# Designing a minibinder for a carboxymuconolactone decarboxylase family protein

The target is a carboxymuconolactone decarboxylase family protein from Pseudomonadota.

Target sequence: MDYAKISKDTIGHLYAGYRSLHDPPLAAELKALIKLSVSQINGCDYCCNLHRNEALKLEVSKDKIESLPEFTISSLFSDAEKEALKWAESLTNLDGNKKVQRTELSKHFSEREIVDITICISLMHTFNRLAISMRDE

Starting binder sequence: GREAKIAALEAELERLDAQIAVVFSAMGKRDRQLQREFQAIQNSKEIKSDEEKQARMIAATSEFEAAMDAAQGRYIELRKQYNRVEQELINQ

Here is the predicted structure of the unmutated complex.
Amino acid sequence: MDYAKISKDTIGHLYAGYRSLHDPPLAAELKALIKLSVSQINGCDYCCNLHRNEALKLEVSKDKIESLPEFTISSLFSDAEKEALKWAESLTNLDGNKKVQRTELSKHFSEREIVDITICISLMHTFNRLAISMRDE
Amino acid sequence: GREAKIAALEAELERLDAQIAVVFSAMGKRDRQLQREFQAIQNSKEIKSDEEKQARMIAATSEFEAAMDAAQGRYIELRKQYNRVEQELINQ
Repeated sequence: MDYAKISKDTIGHLYAGYRSLHDPPLAAELKALIKLSVSQINGCDYCCNLHRNEALKLEVSKDKIESLPEFTISSLFSDAEKEALKWAESLTNLDGNKKVQRTELSKHFSEREIVDITICISLMHTFNRLAISMRDE
Repeated sequence: GREAKIAALEAELERLDAQIAVVFSAMGKRDRQLQREFQAIQNSKEIKSDEEKQARMIAATSEFEAAMDAAQGRYIELRKQYNRVEQELINQ
């Protein structure tokens, strides 16, 4: 199903929102790691390839990328990165204590950054779901 | 007259909508081309070095990102034109 053509106006608005996340304040490396992590959780192989290569282009080390599924026990991720990635997992799994997690996020990120992280996670779920459910093989 | 002007504006909206559809069709085609290019690089027997495979994958991703940015820019311009014509039609 060529969903981008079929629903071009809605997809256009989603892409415009996604494009706006290319700008500061969030580090591009963090956004790439979040997008890759969400894609791994959703099992979108094409999305994983795309965001793995995005991270490599941003000079995220291969070792860090390969450690992403085990980020909680890896020394390659900063505390800020770990909190953002835990946030992505919690929103995906609908678990965790959101008030506690937002407090931890606030130690590393501004309110604007926390909202942008949350939007990045949500848009990635949207694009992963479209790719998995509607692309023809 | 008024009816002729309305018909011309409606025809222009249809033309702009068709151009927007072409942009999104091209974006989908480019996306599928990238997926095929990833598979070709990963499966290549001519590229012996993992470092060269990685460099080729990064280059393909960069070209894709540039193409998608350009397509998104063109969509934004076409949408502005569409909105102006639509407003003119409403004002009739």

All structures and effects on binding described here are computed, and none has been tested experimentally.

## The binder's two interface helices

Problem: With the starting design as the baseline, what does Gln54→Trp do in binder helix 2?

Solution: Predicted affinity stays about the same, and the swap is not kept. Gln54 rests against target Leu56, while the larger tryptophan also reaches target Arg52 and Lys62. Elsewhere, binder Ser62 stops packing against target Lys57 and binder Gln72 leaves target Tyr15, which may offset the added contact.

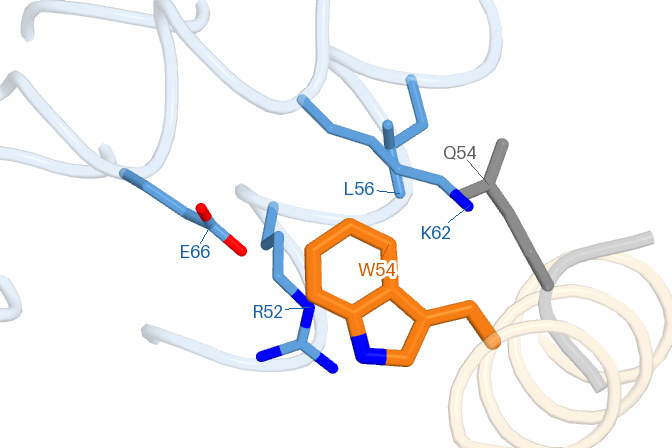
Binder swap Gln54→Trp, with the old side chain in gray, the new one in orange, and target Arg52, Leu56 and Lys62 in blue. Dashes in these pictures mark polar contacts in a single prediction; only those that persist from model to model count as bonds in the text.

Problem: How does a candidate with Gln35→Glu and Phe38→Arg in binder helix 1 fare?

Solution: It is predicted to bind far worse, so the baseline stands. Gln35 had touched target Tyr46 and hydrogen-bonded to target Arg135, and Phe38 had lain against target Tyr46, Asn49 and Leu50. The candidate cannot be placed reliably on the target. A charge may suit the ring's partly nonpolar site poorly, but either swap could contribute.

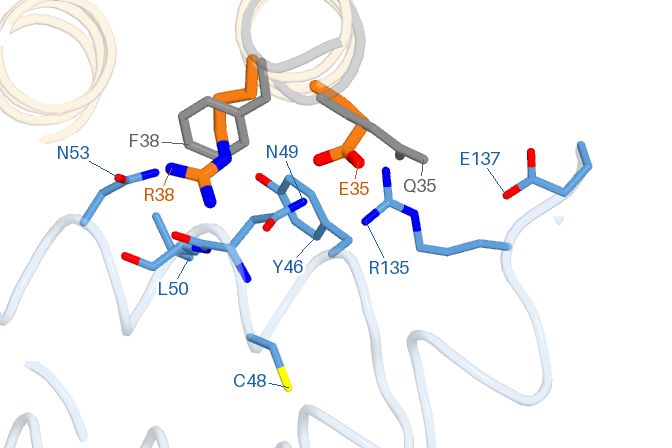
Gln35→Glu and Phe38→Arg, overlaid on the baseline pose near target Tyr46, Asn49, Leu50 and Arg135.

Problem: What about the binder swap Gln35→Tyr alone?

Solution: It is predicted to be harmless but brings no gain, and is set aside. Tyrosine keeps the contact with target Tyr46 and leans against target Arg135 in place of glutamine's hydrogen bond, apparently an even trade.

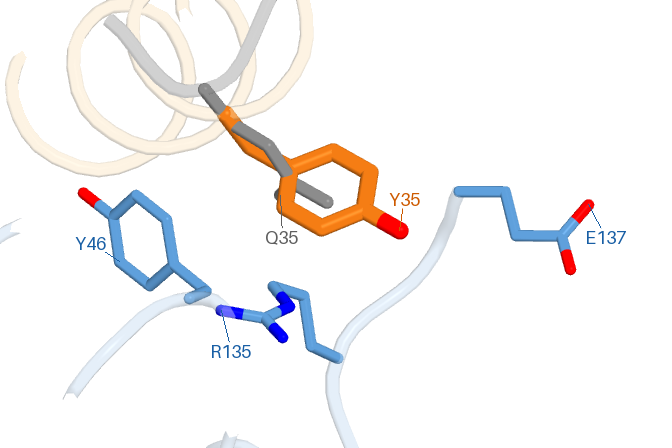
Gln35→Tyr beside target Tyr46, Arg135 and Glu137.

Problem: Does Ser62→Ala in binder helix 2 make a difference?

Solution: The candidate scores about level with the baseline, which stays. Serine both touches target Lys57 and hydrogen-bonds to it. Alanine has no hydroxyl and keeps only the touch, suggesting that the bond contributes little.

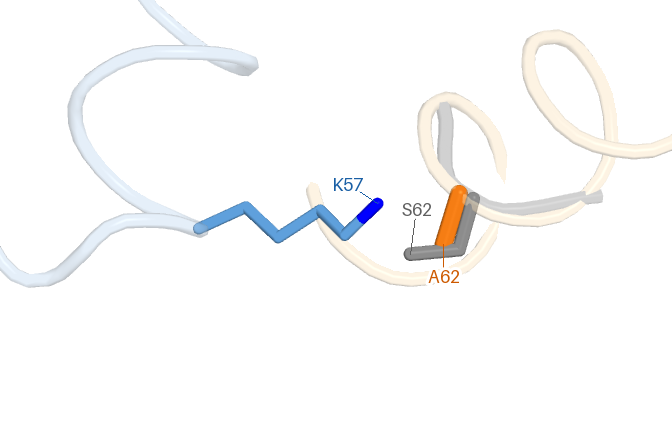
Ser62→Ala beside target Lys57.

Problem: What happens when Asp31→Glu lengthens an acidic side chain in binder helix 1?

Solution: Predicted affinity hardly moves, and Asp31 remains. Aspartate hydrogen-bonds to target Tyr46, including through a backbone group, and forms a salt bridge with target Arg135. Glutamate keeps the salt bridge and still touches Tyr46 but loses the hydrogen bonds, which therefore appear dispensable.

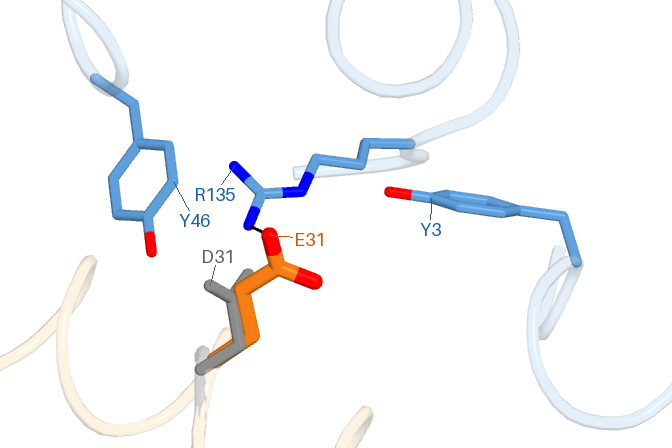
Asp31→Glu with target Tyr3, Tyr46 and Arg135.

Problem: How does binder helix 2 respond to Phe64→Ser?

Solution: The swap is predicted to be harmless, though it is not adopted. The phenylalanine ring meets target Leu50, whereas the small, polar serine makes no lasting contact. This particular hydrophobic contact seems to carry little weight.

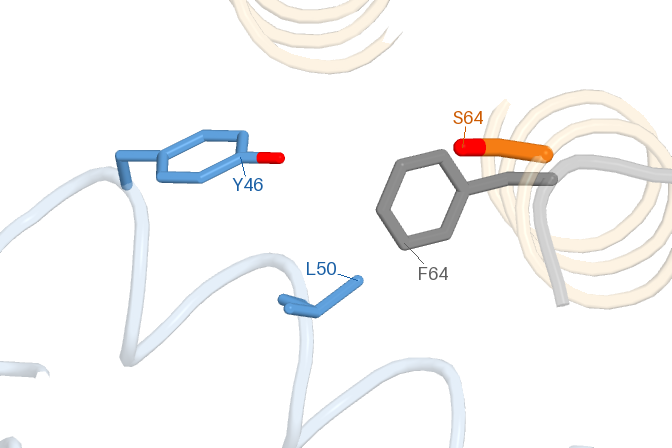
Phe64→Ser with target Tyr46 and Leu50.

Problem: What comes of pairing Phe38→Leu in binder helix 1 with Tyr75→Lys in helix 2?

Solution: Predicted affinity falls sharply, and both swaps are dropped. In the baseline, Phe38 covers target Tyr46, Asn49 and Leu50, and Tyr75 lies over target Gly12. The candidate has no dependable bound position. Losing flat aromatic surface may be the cause, although the pair cannot show which site matters.

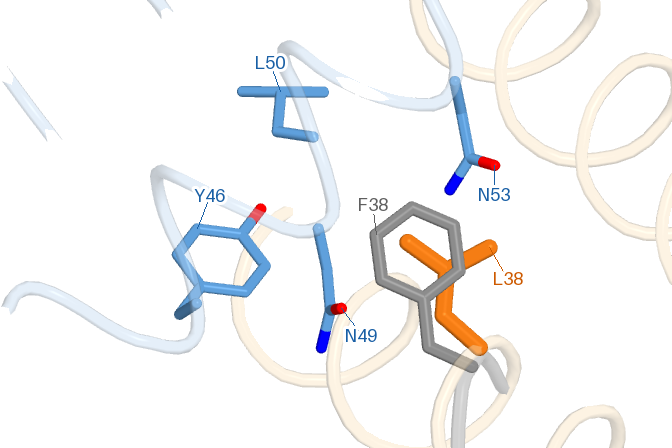
Phe38→Leu, overlaid on the baseline pose near target Tyr46, Asn49 and Leu50.

Problem: How do Gln54→Val and Arg79→Tyr, both in binder helix 2, work together?

Solution: They are predicted to diminish binding, so the baseline holds. Gln54 had touched target Leu56, and Arg79 had formed a salt bridge with target Asp9. Neutral tyrosine cannot replace that charge pair, a plausible cost, but the candidate's placement is uncertain and neither swap is isolated.

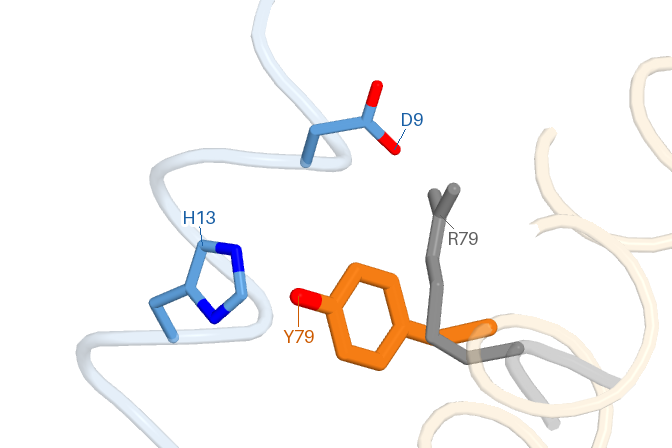
Arg79→Tyr, overlaid on the baseline pose near target Asp9 and His13.

## Binder helix 1 and the target's basic residues

Problem: What is the effect of Ala21→Asp in binder helix 1?

Solution: It is predicted to boost binding, and this candidate becomes the baseline. Alanine simply touches target Lys8. Aspartate forms a salt bridge with that lysine and also contacts target Lys5, so its negative charge probably suits this positive patch. Elsewhere, binder Phe24 reaches target Lys5 and binder Gln42 gains a hydrogen bond to target Asn49, while binder Gln72 loses contact with target Arg19.

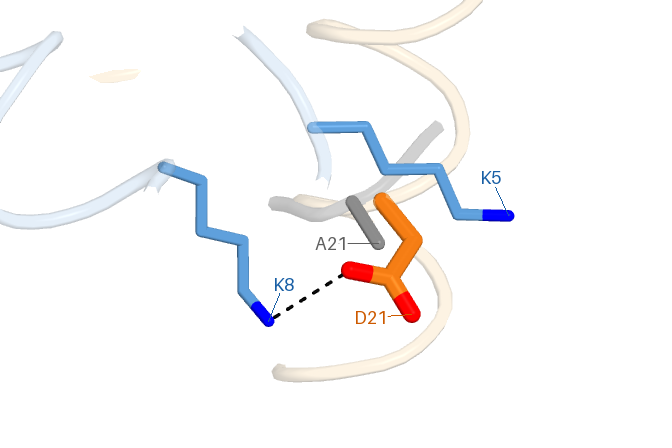
Ala21→Asp beside target Lys5 and Lys8.

Problem: What follows from adding Gln35→Asp in binder helix 1 and Ile76→Gly in helix 2?

Solution: Predicted affinity rises, and both swaps join the baseline. Asp35 stays against target Tyr46 and replaces glutamine's hydrogen bond to target Arg135 with a salt bridge. Ile76 only grazed target Arg19, and glycine has no consistent partner. Binder Ser25 also gains a hydrogen bond to target Asp2. The new charge pair is chemically reasonable, but neither swap can be credited alone.

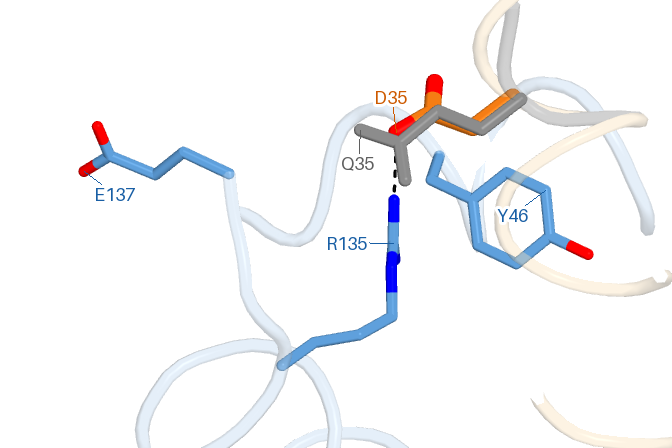
Gln35→Asp beside target Tyr46, Arg135 and Glu137.

## Along binder helix 2

Problem: How does the binder swap Thr61→Gln compare with this baseline?

Solution: It is predicted to be helpful and is carried forward. Threonine touches and hydrogen-bonds to target Asn53. Glutamine does the same, but also rests against target Leu50 and hydrogen-bonds to its backbone, so a longer reach ending in an amide likely explains the gain. Binder Asp31 picks up a backbone hydrogen bond with target Tyr46, and binder Ile58 meets target Asn53, while binder Phe64 leaves target Leu50.

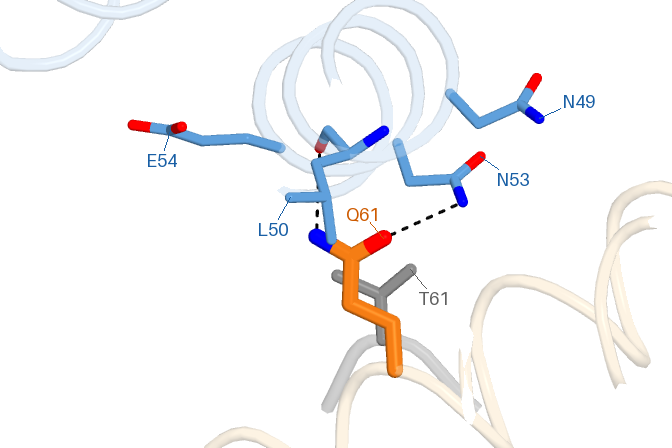
Thr61→Gln among target Asn49, Leu50, Asn53 and Glu54.

Problem: What does removing a binder hydroxyl through Tyr75→Phe do?

Solution: The candidate is predicted to bind about equally well, and Tyr75 stays. Either ring lies over target Gly12, where the absence of a side chain lets a flat group approach the helix. The hydroxyl appears unnecessary for that fit.

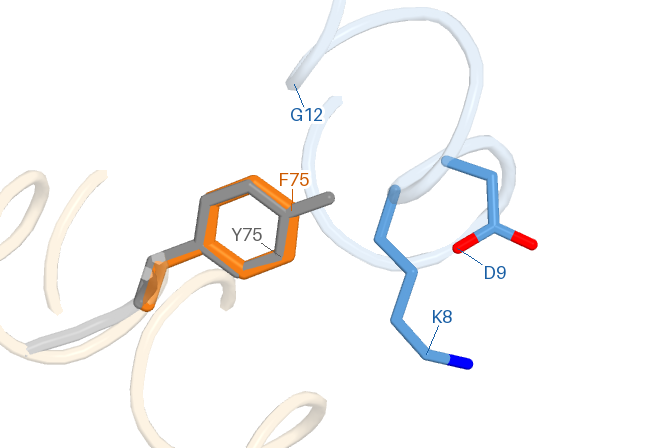
Tyr75→Phe with target Lys8, Asp9 and Gly12.

## Around target Tyr46

Problem: Does Leu34→Ile, a change of branching in binder helix 1, matter?

Solution: It is predicted to be harmful, so leucine is retained. Leu34 sits against target Tyr46, whereas isoleucine contacts target Leu50 instead. Binder Phe24 loses target Gly12, binder Asp31 loses its backbone hydrogen bond with target Tyr46, and binder Ser25 switches from target Asp2 to Lys5. New contacts from binder Phe38 to target Asn53 and binder Gln61 to target Glu54 evidently do not compensate. Branching nearer the backbone may shift how the helix sits.

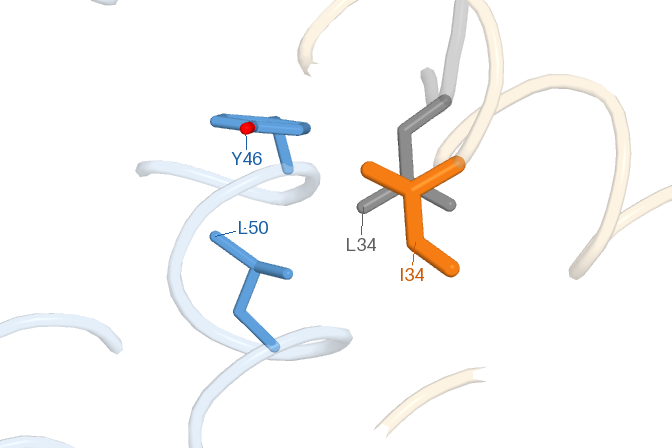
Leu34→Ile beside target Tyr46 and Leu50.

Problem: What if Asp35→Tyr replaces a charge with a ring in the same binder helix?

Solution: Predicted affinity is essentially unchanged, and Asp35 stays. Tyrosine gives up the salt bridge to target Arg135 but lies against target Tyr46, Arg135 and Glu137. Target Asp2 trades its hydrogen bond with binder Ser25 for a salt bridge with binder Arg32. These contacts may compensate, and position 35 does not seem to require a charge.

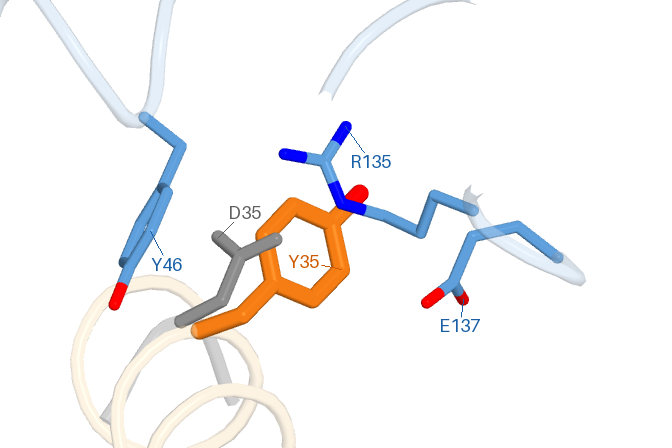
Asp35→Tyr with target Tyr46, Arg135 and Glu137.

Problem: Where does Phe38→Asn in helix 1 leave the binder?

Solution: This candidate scores far below the baseline and is discarded. Phenylalanine spans target Tyr46, Asn49 and Leu50, but the smaller, polar asparagine holds no stable contact. Binder Phe24 loses target Gly12, binder Asp31 loses its backbone bond with target Tyr46, and binder Ser25 moves from target Asp2 to Lys5. Binder Glu65 also comes near the like-charged target Glu54. The ring probably helps seat the wider interface.

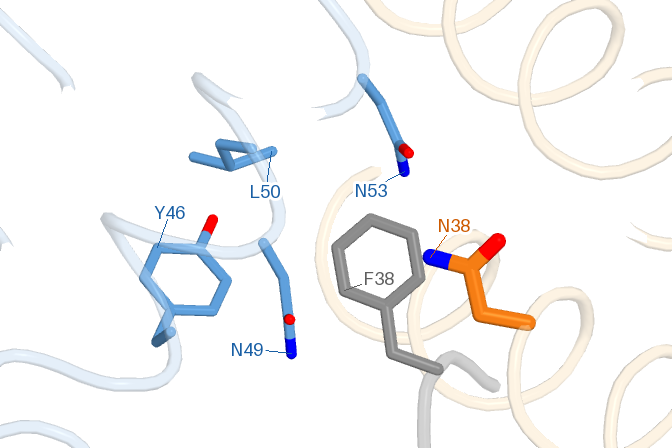
Phe38→Asn with target Tyr46, Asn49, Leu50 and Asn53.

Problem: What results from trimming a side chain in binder helix 1 with Asp31→Ala?

Solution: The swap is predicted to be harmless, and the baseline is unchanged. Alanine only brushes target Tyr46, giving up aspartate's hydrogen bonds there and its salt bridge to target Arg135. Binder Gln72 gains a hydrogen bond to target Arg19, which might compensate. Together with the glutamate candidate, this suggests that Asp31 matters less than its contacts imply.

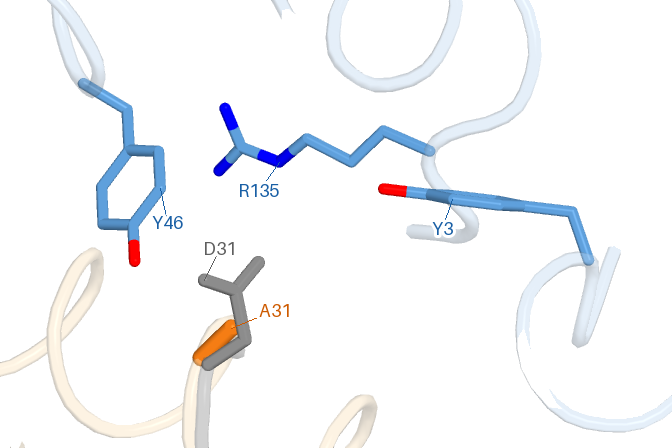
Asp31→Ala with target Tyr3, Tyr46 and Arg135.

Problem: How does the binder fare when Phe38→Tyr adds a hydroxyl?

Solution: Predicted affinity falls, so phenylalanine stays. Both rings touch target Tyr46, Asn49 and Leu50, and the contacts do not explain the difference. One possibility is that the hydroxyl sheds water without finding a bonding partner.

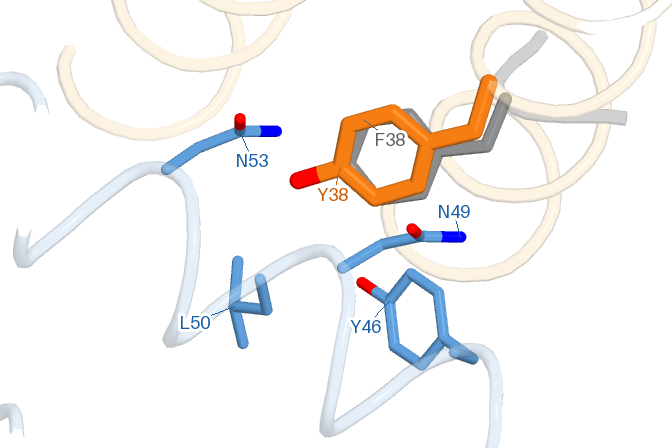
Phe38→Tyr beside target Tyr46, Asn49 and Leu50.

Problem: What does Phe38→Leu in binder helix 1 do alongside Glu65→Gly in helix 2?

Solution: The pair is predicted to diminish binding greatly and is not kept. It removes the ring facing target Tyr46, Asn49 and Leu50, along with Glu65's salt bridge to target Lys57, and no trustworthy bound arrangement emerges. Glycine may also loosen the helix. The swaps are not separated, although every candidate lacking Phe38 scores below its baseline.

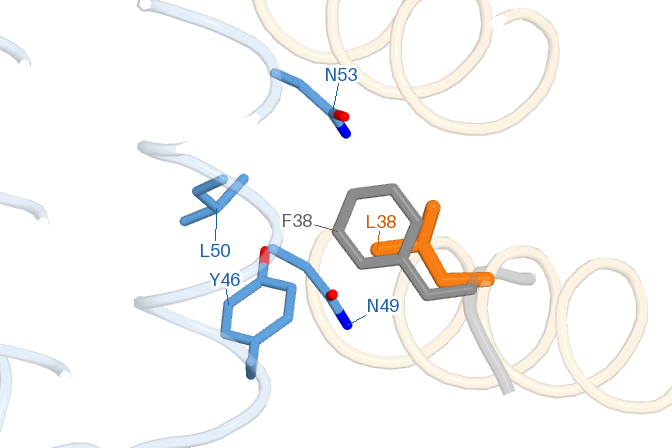
Phe38→Leu, overlaid on the baseline pose near target Tyr46, Asn49, Leu50 and Asn53.

## The whole interface

The best design carries Ala21→Asp, Gln35→Asp, Ile76→Gly and Thr61→Gln. It is predicted to bind far better than the starting design, and its interface is modelled with confidence.

Final binder sequence: GREAKIAALEAELERLDAQIDVVFSAMGKRDRQLDREFQAIQNSKEIKSDEEKQARMIAAQSEFEAAMDAAQGRYGELRKQYNRVEQELINQ

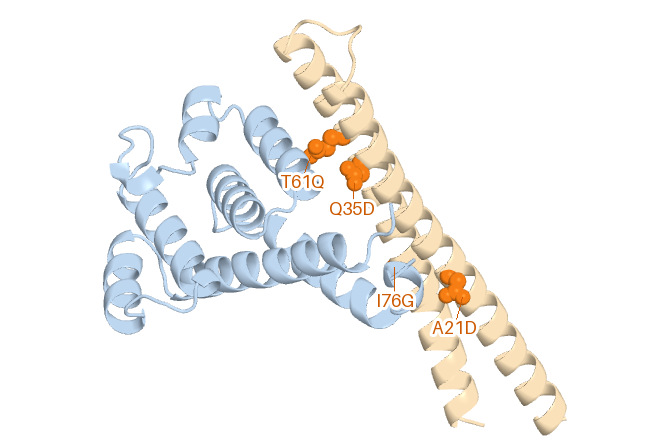
The final complex, with the target in pale blue, the binder in pale orange and side chains that differ from the start as orange spheres.

The predictions favor a binder with phenylalanine at position 38, against target Tyr46, Asn49 and Leu50, and leucine at 34 beside target Tyr46. They also favor aspartate at 21, facing target Lys5 and Lys8, and glutamine at 61, long enough to hydrogen-bond to both target Asn53 and the backbone of Leu50. Binder Asp35 and Gly76 are favored as a pair, though tyrosine serves about as well at 35. Binder Phe24 lies broadly across the target helix from Ala4 to Tyr15, but no candidate tests its importance.

Binder positions 31, 54, 62 and 64 tolerate the single swaps tried, and position 75 accepts either tyrosine or phenylalanine over target Gly12. The predictions argue against replacing binder Phe38, even with tyrosine, and against isoleucine at 34. The salt bridges from binder Glu65 to target Lys57 and from binder Arg79 to target Asp9 are prudent to keep, although the evidence for each comes only from paired swaps.